# Reading a nanobody's interface with an ArsR-type domain

The surface this nanobody covers includes two loops of its target, a bacterial HTH arsR-type domain-containing protein, along with neighboring helix and strand residues. It mixes nonpolar patches with charged and polar side chains.

Target sequence: MRRIVLEERARILRALGTGSRMQILEILKAGPLEVGALAQQIDISQSAVSQHLKVLKELNLVSDRRRSYFIYYSLNPQEFARLEEMMMAVCRISSERSLRRVRRERLSALRDQLKAELERVQQALSMLKEEEEA

Starting nanobody: QVQLQESGGGLVQPGGSLRLSCAASGRTFGIYAMSWFRQAPGKEREFVAVAYHRPNITFYADSVQGRFTVSRDDAKNTVYLQMNSLKPEDTAVYYCAIVEFDEGNNFYDYWGQGTQVTVSS

All structures and outcomes here come from computation, not from experiment. Numbering runs sequentially along each chain, without an antibody numbering scheme. Every mutation is in the binder, and each variant is built on the current lead, the best design so far.

## 1. Positions 55, 98, 99 and 101

Would phenylalanine in place of Pro55, arginine in place of Ile98, methionine in place of Val99 and serine in place of Phe101 hurt binding?

Yes, they are predicted to hurt, and the starting design stays. In that design, Pro55 of CDR2 rests on target Ala30 and Leu33, and Phe101 of CDR3 on target Pro32, while Ile98 and Val99 make little contact. The variant cannot be placed reliably, so no single mutation can be blamed.

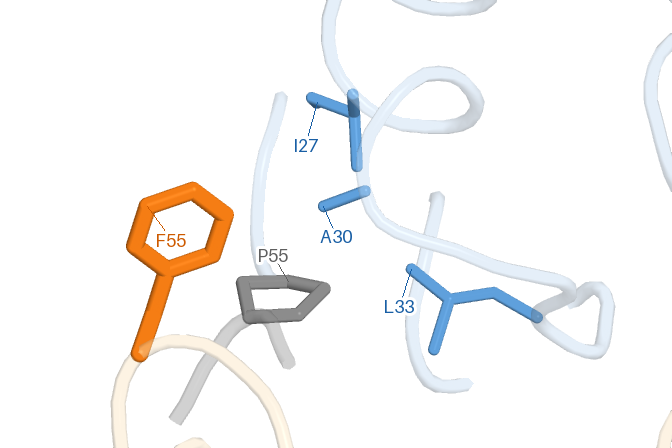
Phenylalanine in place of Pro55, overlaid on the earlier pose near target Ile27, Ala30 and Leu33, with the old side chain gray, the new one orange and target residues blue. In every panel, a dashed line is a polar contact in that particular model; a bond that most other predictions lack is treated as absent in the text.

## 2. Position 107

Is the variant with methionine in place of Phe107 a stronger or weaker binder than the current lead?

Stronger, by prediction, so it becomes the lead. This CDR3 residue loses contact with target Pro32 but still lies against Arg65, Arg67 and Tyr72, keeping its backbone hydrogen bond to Arg67. A flexible chain may fit among these large side chains better than a rigid ring.

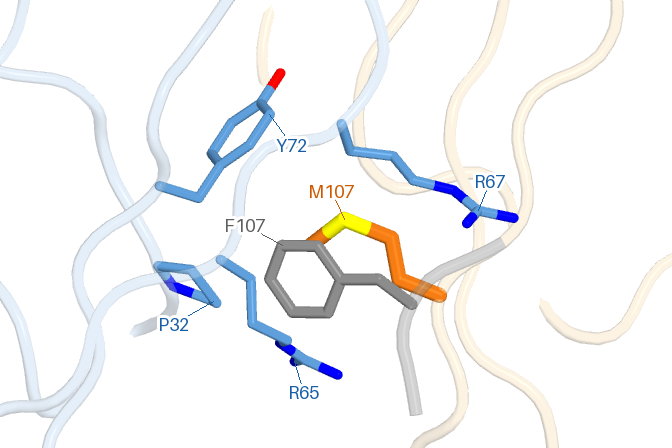
Methionine in place of Phe107, with target Pro32, Arg65, Arg67 and Tyr72.

## 3. Positions 52, 55, 101 and 108

How does predicted affinity change with aspartate in place of Tyr52, valine in place of Pro55, methionine in place of Phe101 and histidine in place of Tyr108?

It falls far short of the lead, and the variant is dropped. No dependable pose emerges. Tyr52 of CDR2 covers target Leu33 and Tyr72 in the lead, a patch that a short, charged aspartate probably suits poorly, though the other mutations may contribute.

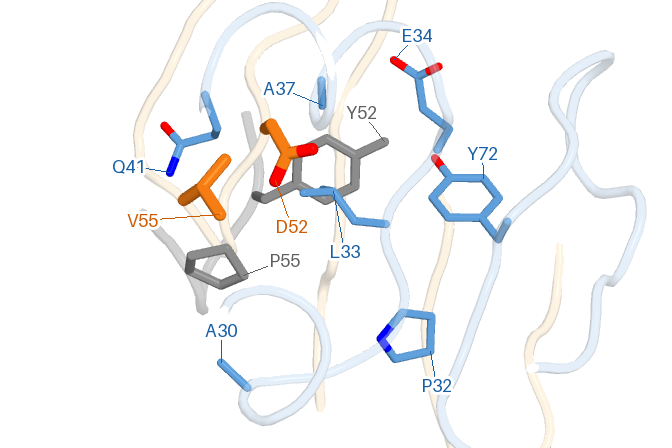
Aspartate in place of Tyr52 and valine in place of Pro55, with target residues including Ala30, Leu33 and Tyr72.

## 4. Position 59

Does the variant with tyrosine in place of Phe59 bind more tightly than the current lead?

Yes, it is computed to bind more tightly and takes over. The CDR2 ring stays on target Gly36 and trades contact with Glu34 for Gln40. Its added hydroxyl plausibly suits this polar, glutamine-bearing helix.

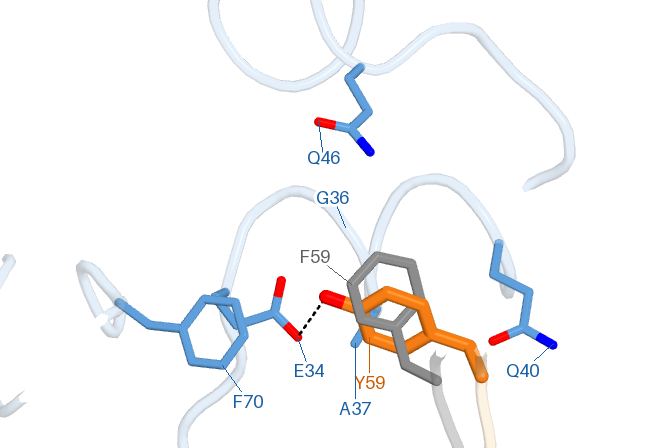
Tyrosine in place of Phe59, with target residues including Glu34, Gly36, Gln40 and Gln46.

## 5. Position 54

What does methionine in place of Arg54 do to target engagement?

Probably nothing: the prediction is about level, and Arg54 stays. Either side chain only grazes target Ala30 from CDR2, which may be why the charge matters little.

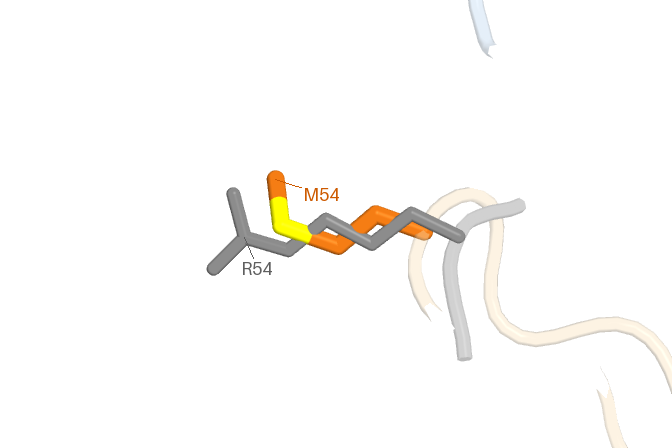
Methionine in place of Arg54, with no target residue close enough to be drawn.

## 6. Position 109

How does the variant with glutamate in place of Asp109 bind, compared with the current lead?

It is modelled to bind more tightly and is carried forward. The aspartate in CDR3 hydrogen-bonds to target Ser68. Glutamate keeps that bond, adds one to the serine's backbone and leans on target Arg67. The extra methylene seems to give the carboxylate useful reach.

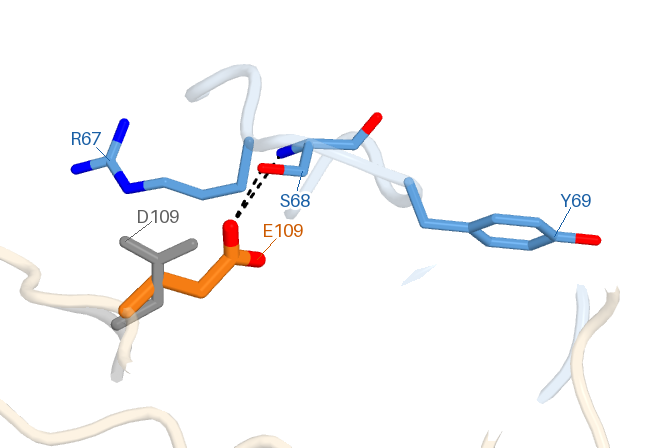
Glutamate in place of Asp109, with target Arg67, Ser68 and Tyr69.

## 7. Position 32

Would histidine in place of Tyr32 hurt how the binder sticks?

No, it is predicted to have no real effect, and Tyr32 stays. Both CDR1 rings sit on target Gly31 and Pro32 and hydrogen-bond to the proline's backbone, so they appear to do the same job.

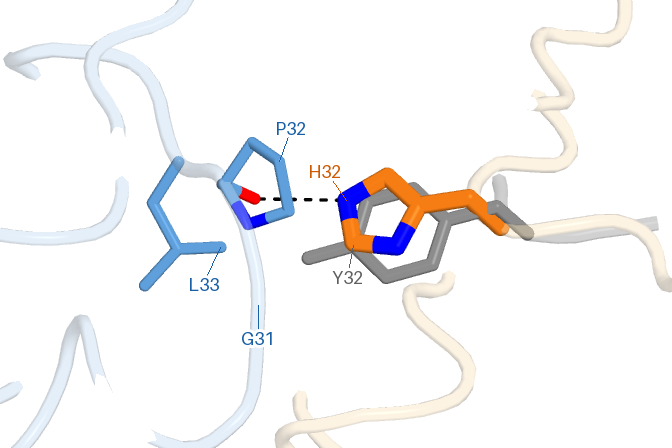
Histidine in place of Tyr32, with target Gly31, Pro32 and Leu33.

## 8. Position 107

Is the variant with phenylalanine in place of Met107 stronger or weaker than the current lead?

Weaker, in the prediction, so methionine stays. The ring meets target Arg65, Arg67 and Tyr72 as methionine does, but the backbone hydrogen bond to Arg67 disappears, as does binder Glu109's contact with that arginine. The starting design makes that bond with phenylalanine, so general fit is a likelier explanation than the bond alone.

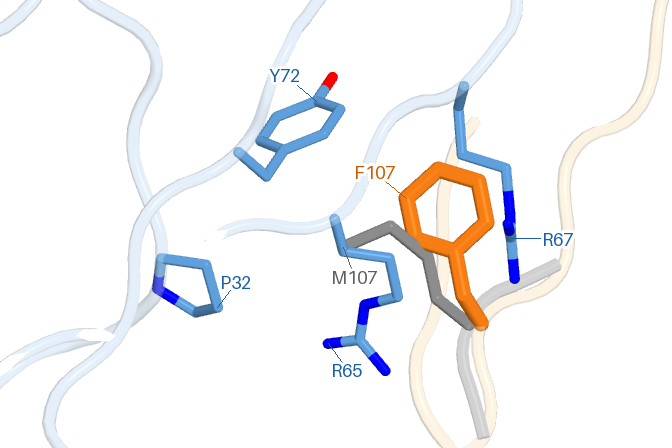
Phenylalanine in place of Met107, with target Pro32, Arg65, Arg67 and Tyr72.

## 9. Position 109

How does methionine in place of Glu109 compare with the current lead in affinity?

Its computed affinity falls short, and glutamate is kept. Methionine touches target Arg67, Ser68 and Phe70 but forms neither hydrogen bond to Ser68. Length without a polar tip appears insufficient here.

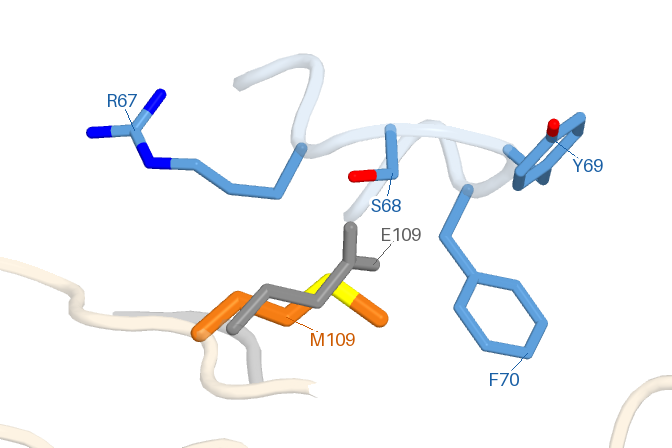
Methionine in place of Glu109, with target Arg67, Ser68, Tyr69 and Phe70.

## 10. Positions 32, 53, 55 and 101

Is binding tighter with histidine in place of Tyr32, leucine in place of His53, methionine in place of Pro55 and leucine in place of Phe101?

Yes, it is predicted to be tighter, and all four enter the lead. Met55 adds target Gly31 to the proline's contacts with Ala30 and Leu33. Leu101 keeps target Pro32 but gives up Arg65, and binder Met107 now reaches Pro32. His32 preserves the tyrosine's contacts, while position 53 remains without a stable partner. Better nonpolar coverage of this loop may explain the gain, but no mutation can be credited individually.

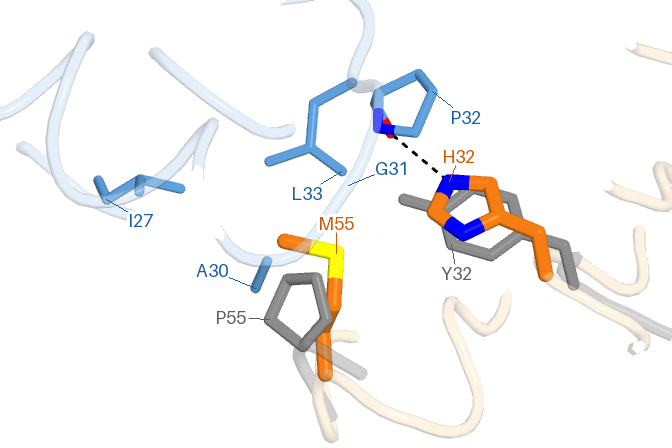
Methionine in place of Pro55 and histidine in place of Tyr32, with target Ile27, Ala30, Gly31, Pro32 and Leu33.

## 11. Positions 32, 50, 57 and 99

What happens to engagement with leucine in place of His32, isoleucine in place of Val50, valine in place of Ile57 and asparagine in place of Val99?

It is expected to be much weaker, and the lead stands. Leu32 touches target Pro32 and Tyr72 but loses Gly31 and the hydrogen bond to Pro32's backbone, which its side chain cannot donate. Binder Trp111 also slips off target Ser68. These losses may outweigh Ile50's new contact with target Phe70 and Asn99's hydrogen bond to target Tyr72. Val57 still meets target Gln41.

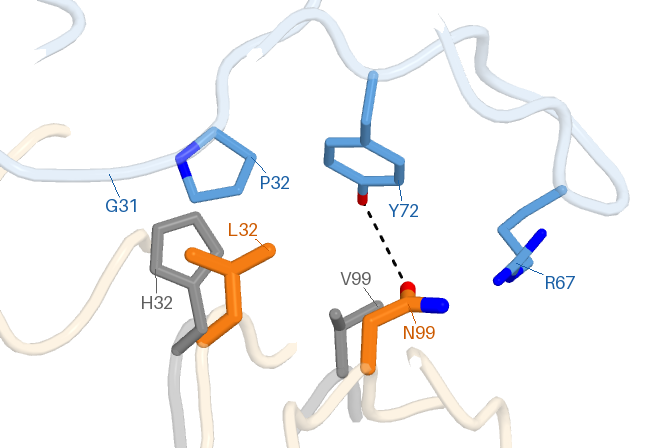
Leucine in place of His32 and asparagine in place of Val99, with target Gly31, Pro32, Arg67 and Tyr72.

## 12. Position 52

How does the variant with arginine in place of Tyr52 bind, relative to the current lead?

It is predicted to bind far more weakly and is discarded. Tyr52 by now rests on target Leu33, Ala37 and Tyr72 and hydrogen-bonds to Glu34. Arginine could in principle pair with that glutamate, yet no convincing pose appears, suggesting that this largely nonpolar patch needs the ring.

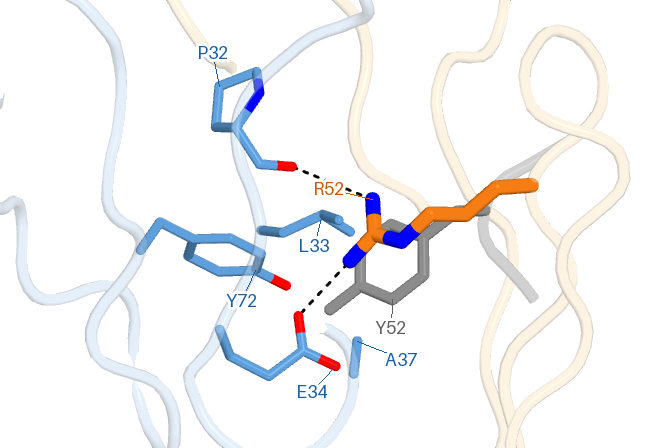
Arginine in place of Tyr52, with target Pro32, Leu33, Glu34, Ala37 and Tyr72.

## 13. Positions 32, 52, 57 and 105

Would tyrosine in place of His32, tryptophan in place of Tyr52, valine in place of Ile57 and tyrosine in place of Asn105 hurt binding?

Yes, they are predicted to hurt badly, and none is kept. Tyr32 preserves the histidine's contacts. Trp52 covers the same patch but moves its hydrogen bond from target Glu34 to Tyr72, and Val57 only brushes the target helix. Tyr105 leaves target Arg65 for Lys29 and Gly31. Binder Thr58 and Tyr59 lose hydrogen bonds to target Gln40 and Gln46, hinting that CDR2 sits less well, though the cause is not isolated.

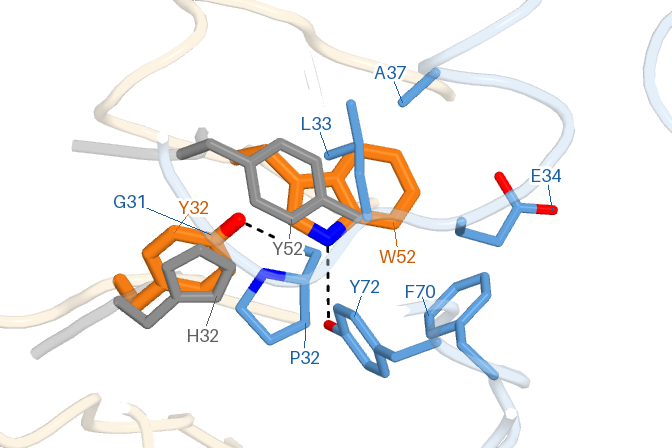
Tryptophan in place of Tyr52 and tyrosine in place of His32, with target residues including Pro32, Leu33, Glu34 and Tyr72.

## 14. Position 105

Is the variant with glycine in place of Asn105 stronger or weaker than the current lead?

Neither: it is computed to be about on par, and Asn105 stays. This CDR3 position hydrogen-bonds to target Arg65 through its own backbone, which glycine also offers. Binder Met107 loses its packing against target Arg67, at no evident cost.

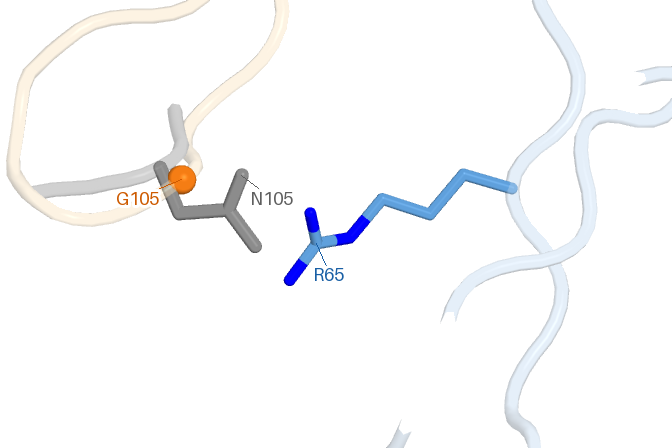
Glycine in place of Asn105, with target Arg65.

## 15. Positions 52, 58, 105 and 109

How does affinity compare with asparagine in place of Tyr52, leucine in place of Thr58, phenylalanine in place of Asn105 and methionine in place of Glu109?

It is predicted to fall far short, leaving the lead unchanged. The variant has no trustworthy pose. It removes the Tyr52 ring and the Glu109 carboxylate, each costly to replace alone, and alters two residues whose backbones bond to target Gln40 and Arg65.

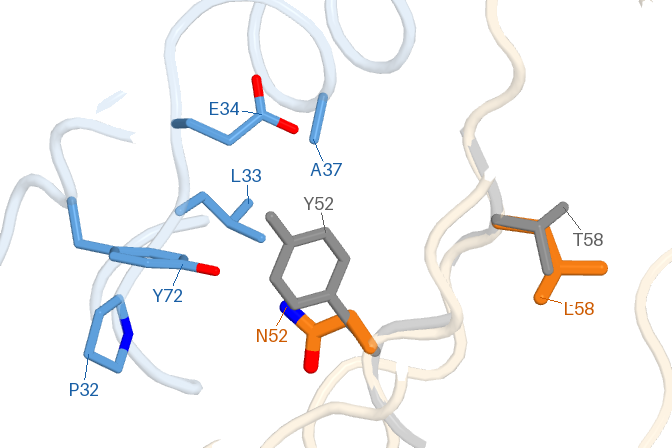
Asparagine in place of Tyr52 and leucine in place of Thr58, overlaid on the earlier pose near target Pro32, Leu33, Glu34, Ala37 and Tyr72.

## What this target wants

The best design is variant 10, carrying His32, Leu53, Met55, Tyr59, Leu101, Met107 and Glu109. It is predicted to bind far better than the start, with moderate confidence in the modelled interface.

Final nanobody: QVQLQESGGGLVQPGGSLRLSCAASGRTFGIHAMSWFRQAPGKEREFVAVAYLRMNITYYADSVQGRFTVSRDDAKNTVYLQMNSLKPEDTAVYYCAIVELDEGNNMYEYWGQGTQVTVSS

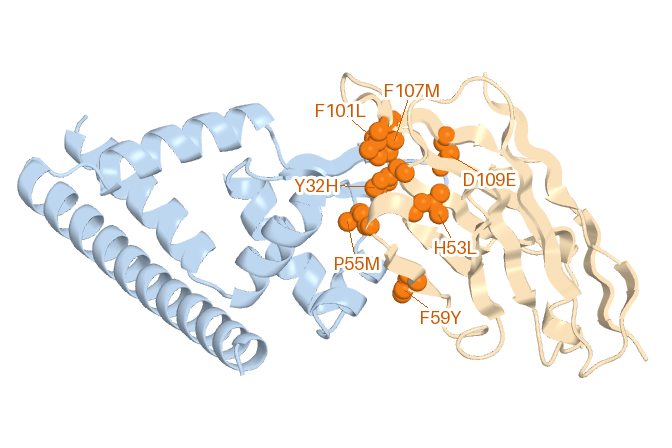
The final complex, with the target pale blue, the binder pale orange and side chains that differ from the start as orange spheres.

The predictions favor tyrosine at binder position 52, over target Leu33, Ala37 and Tyr72, and another at 59, beside the target's glutamines. They favor flexible methionine at 107, against target Arg65 and Arg67, and glutamate at 109, reaching target Ser68. Position 32 suits a hydrogen-bonding ring, either histidine or tyrosine. Nonpolar Met55 and Leu101 cover the target's Pro32 loop, though they are supported only as part of a group. The binder's framework residues Phe37, Phe47 and Trp111, never varied, rest on the target loop from Ser68 to Phe70.

Methionine at 54 and glycine at 105 are tolerated. The predictions argue against replacing Tyr52, especially with a charged residue, against phenylalanine at 107, and against giving up the polar tip at 109.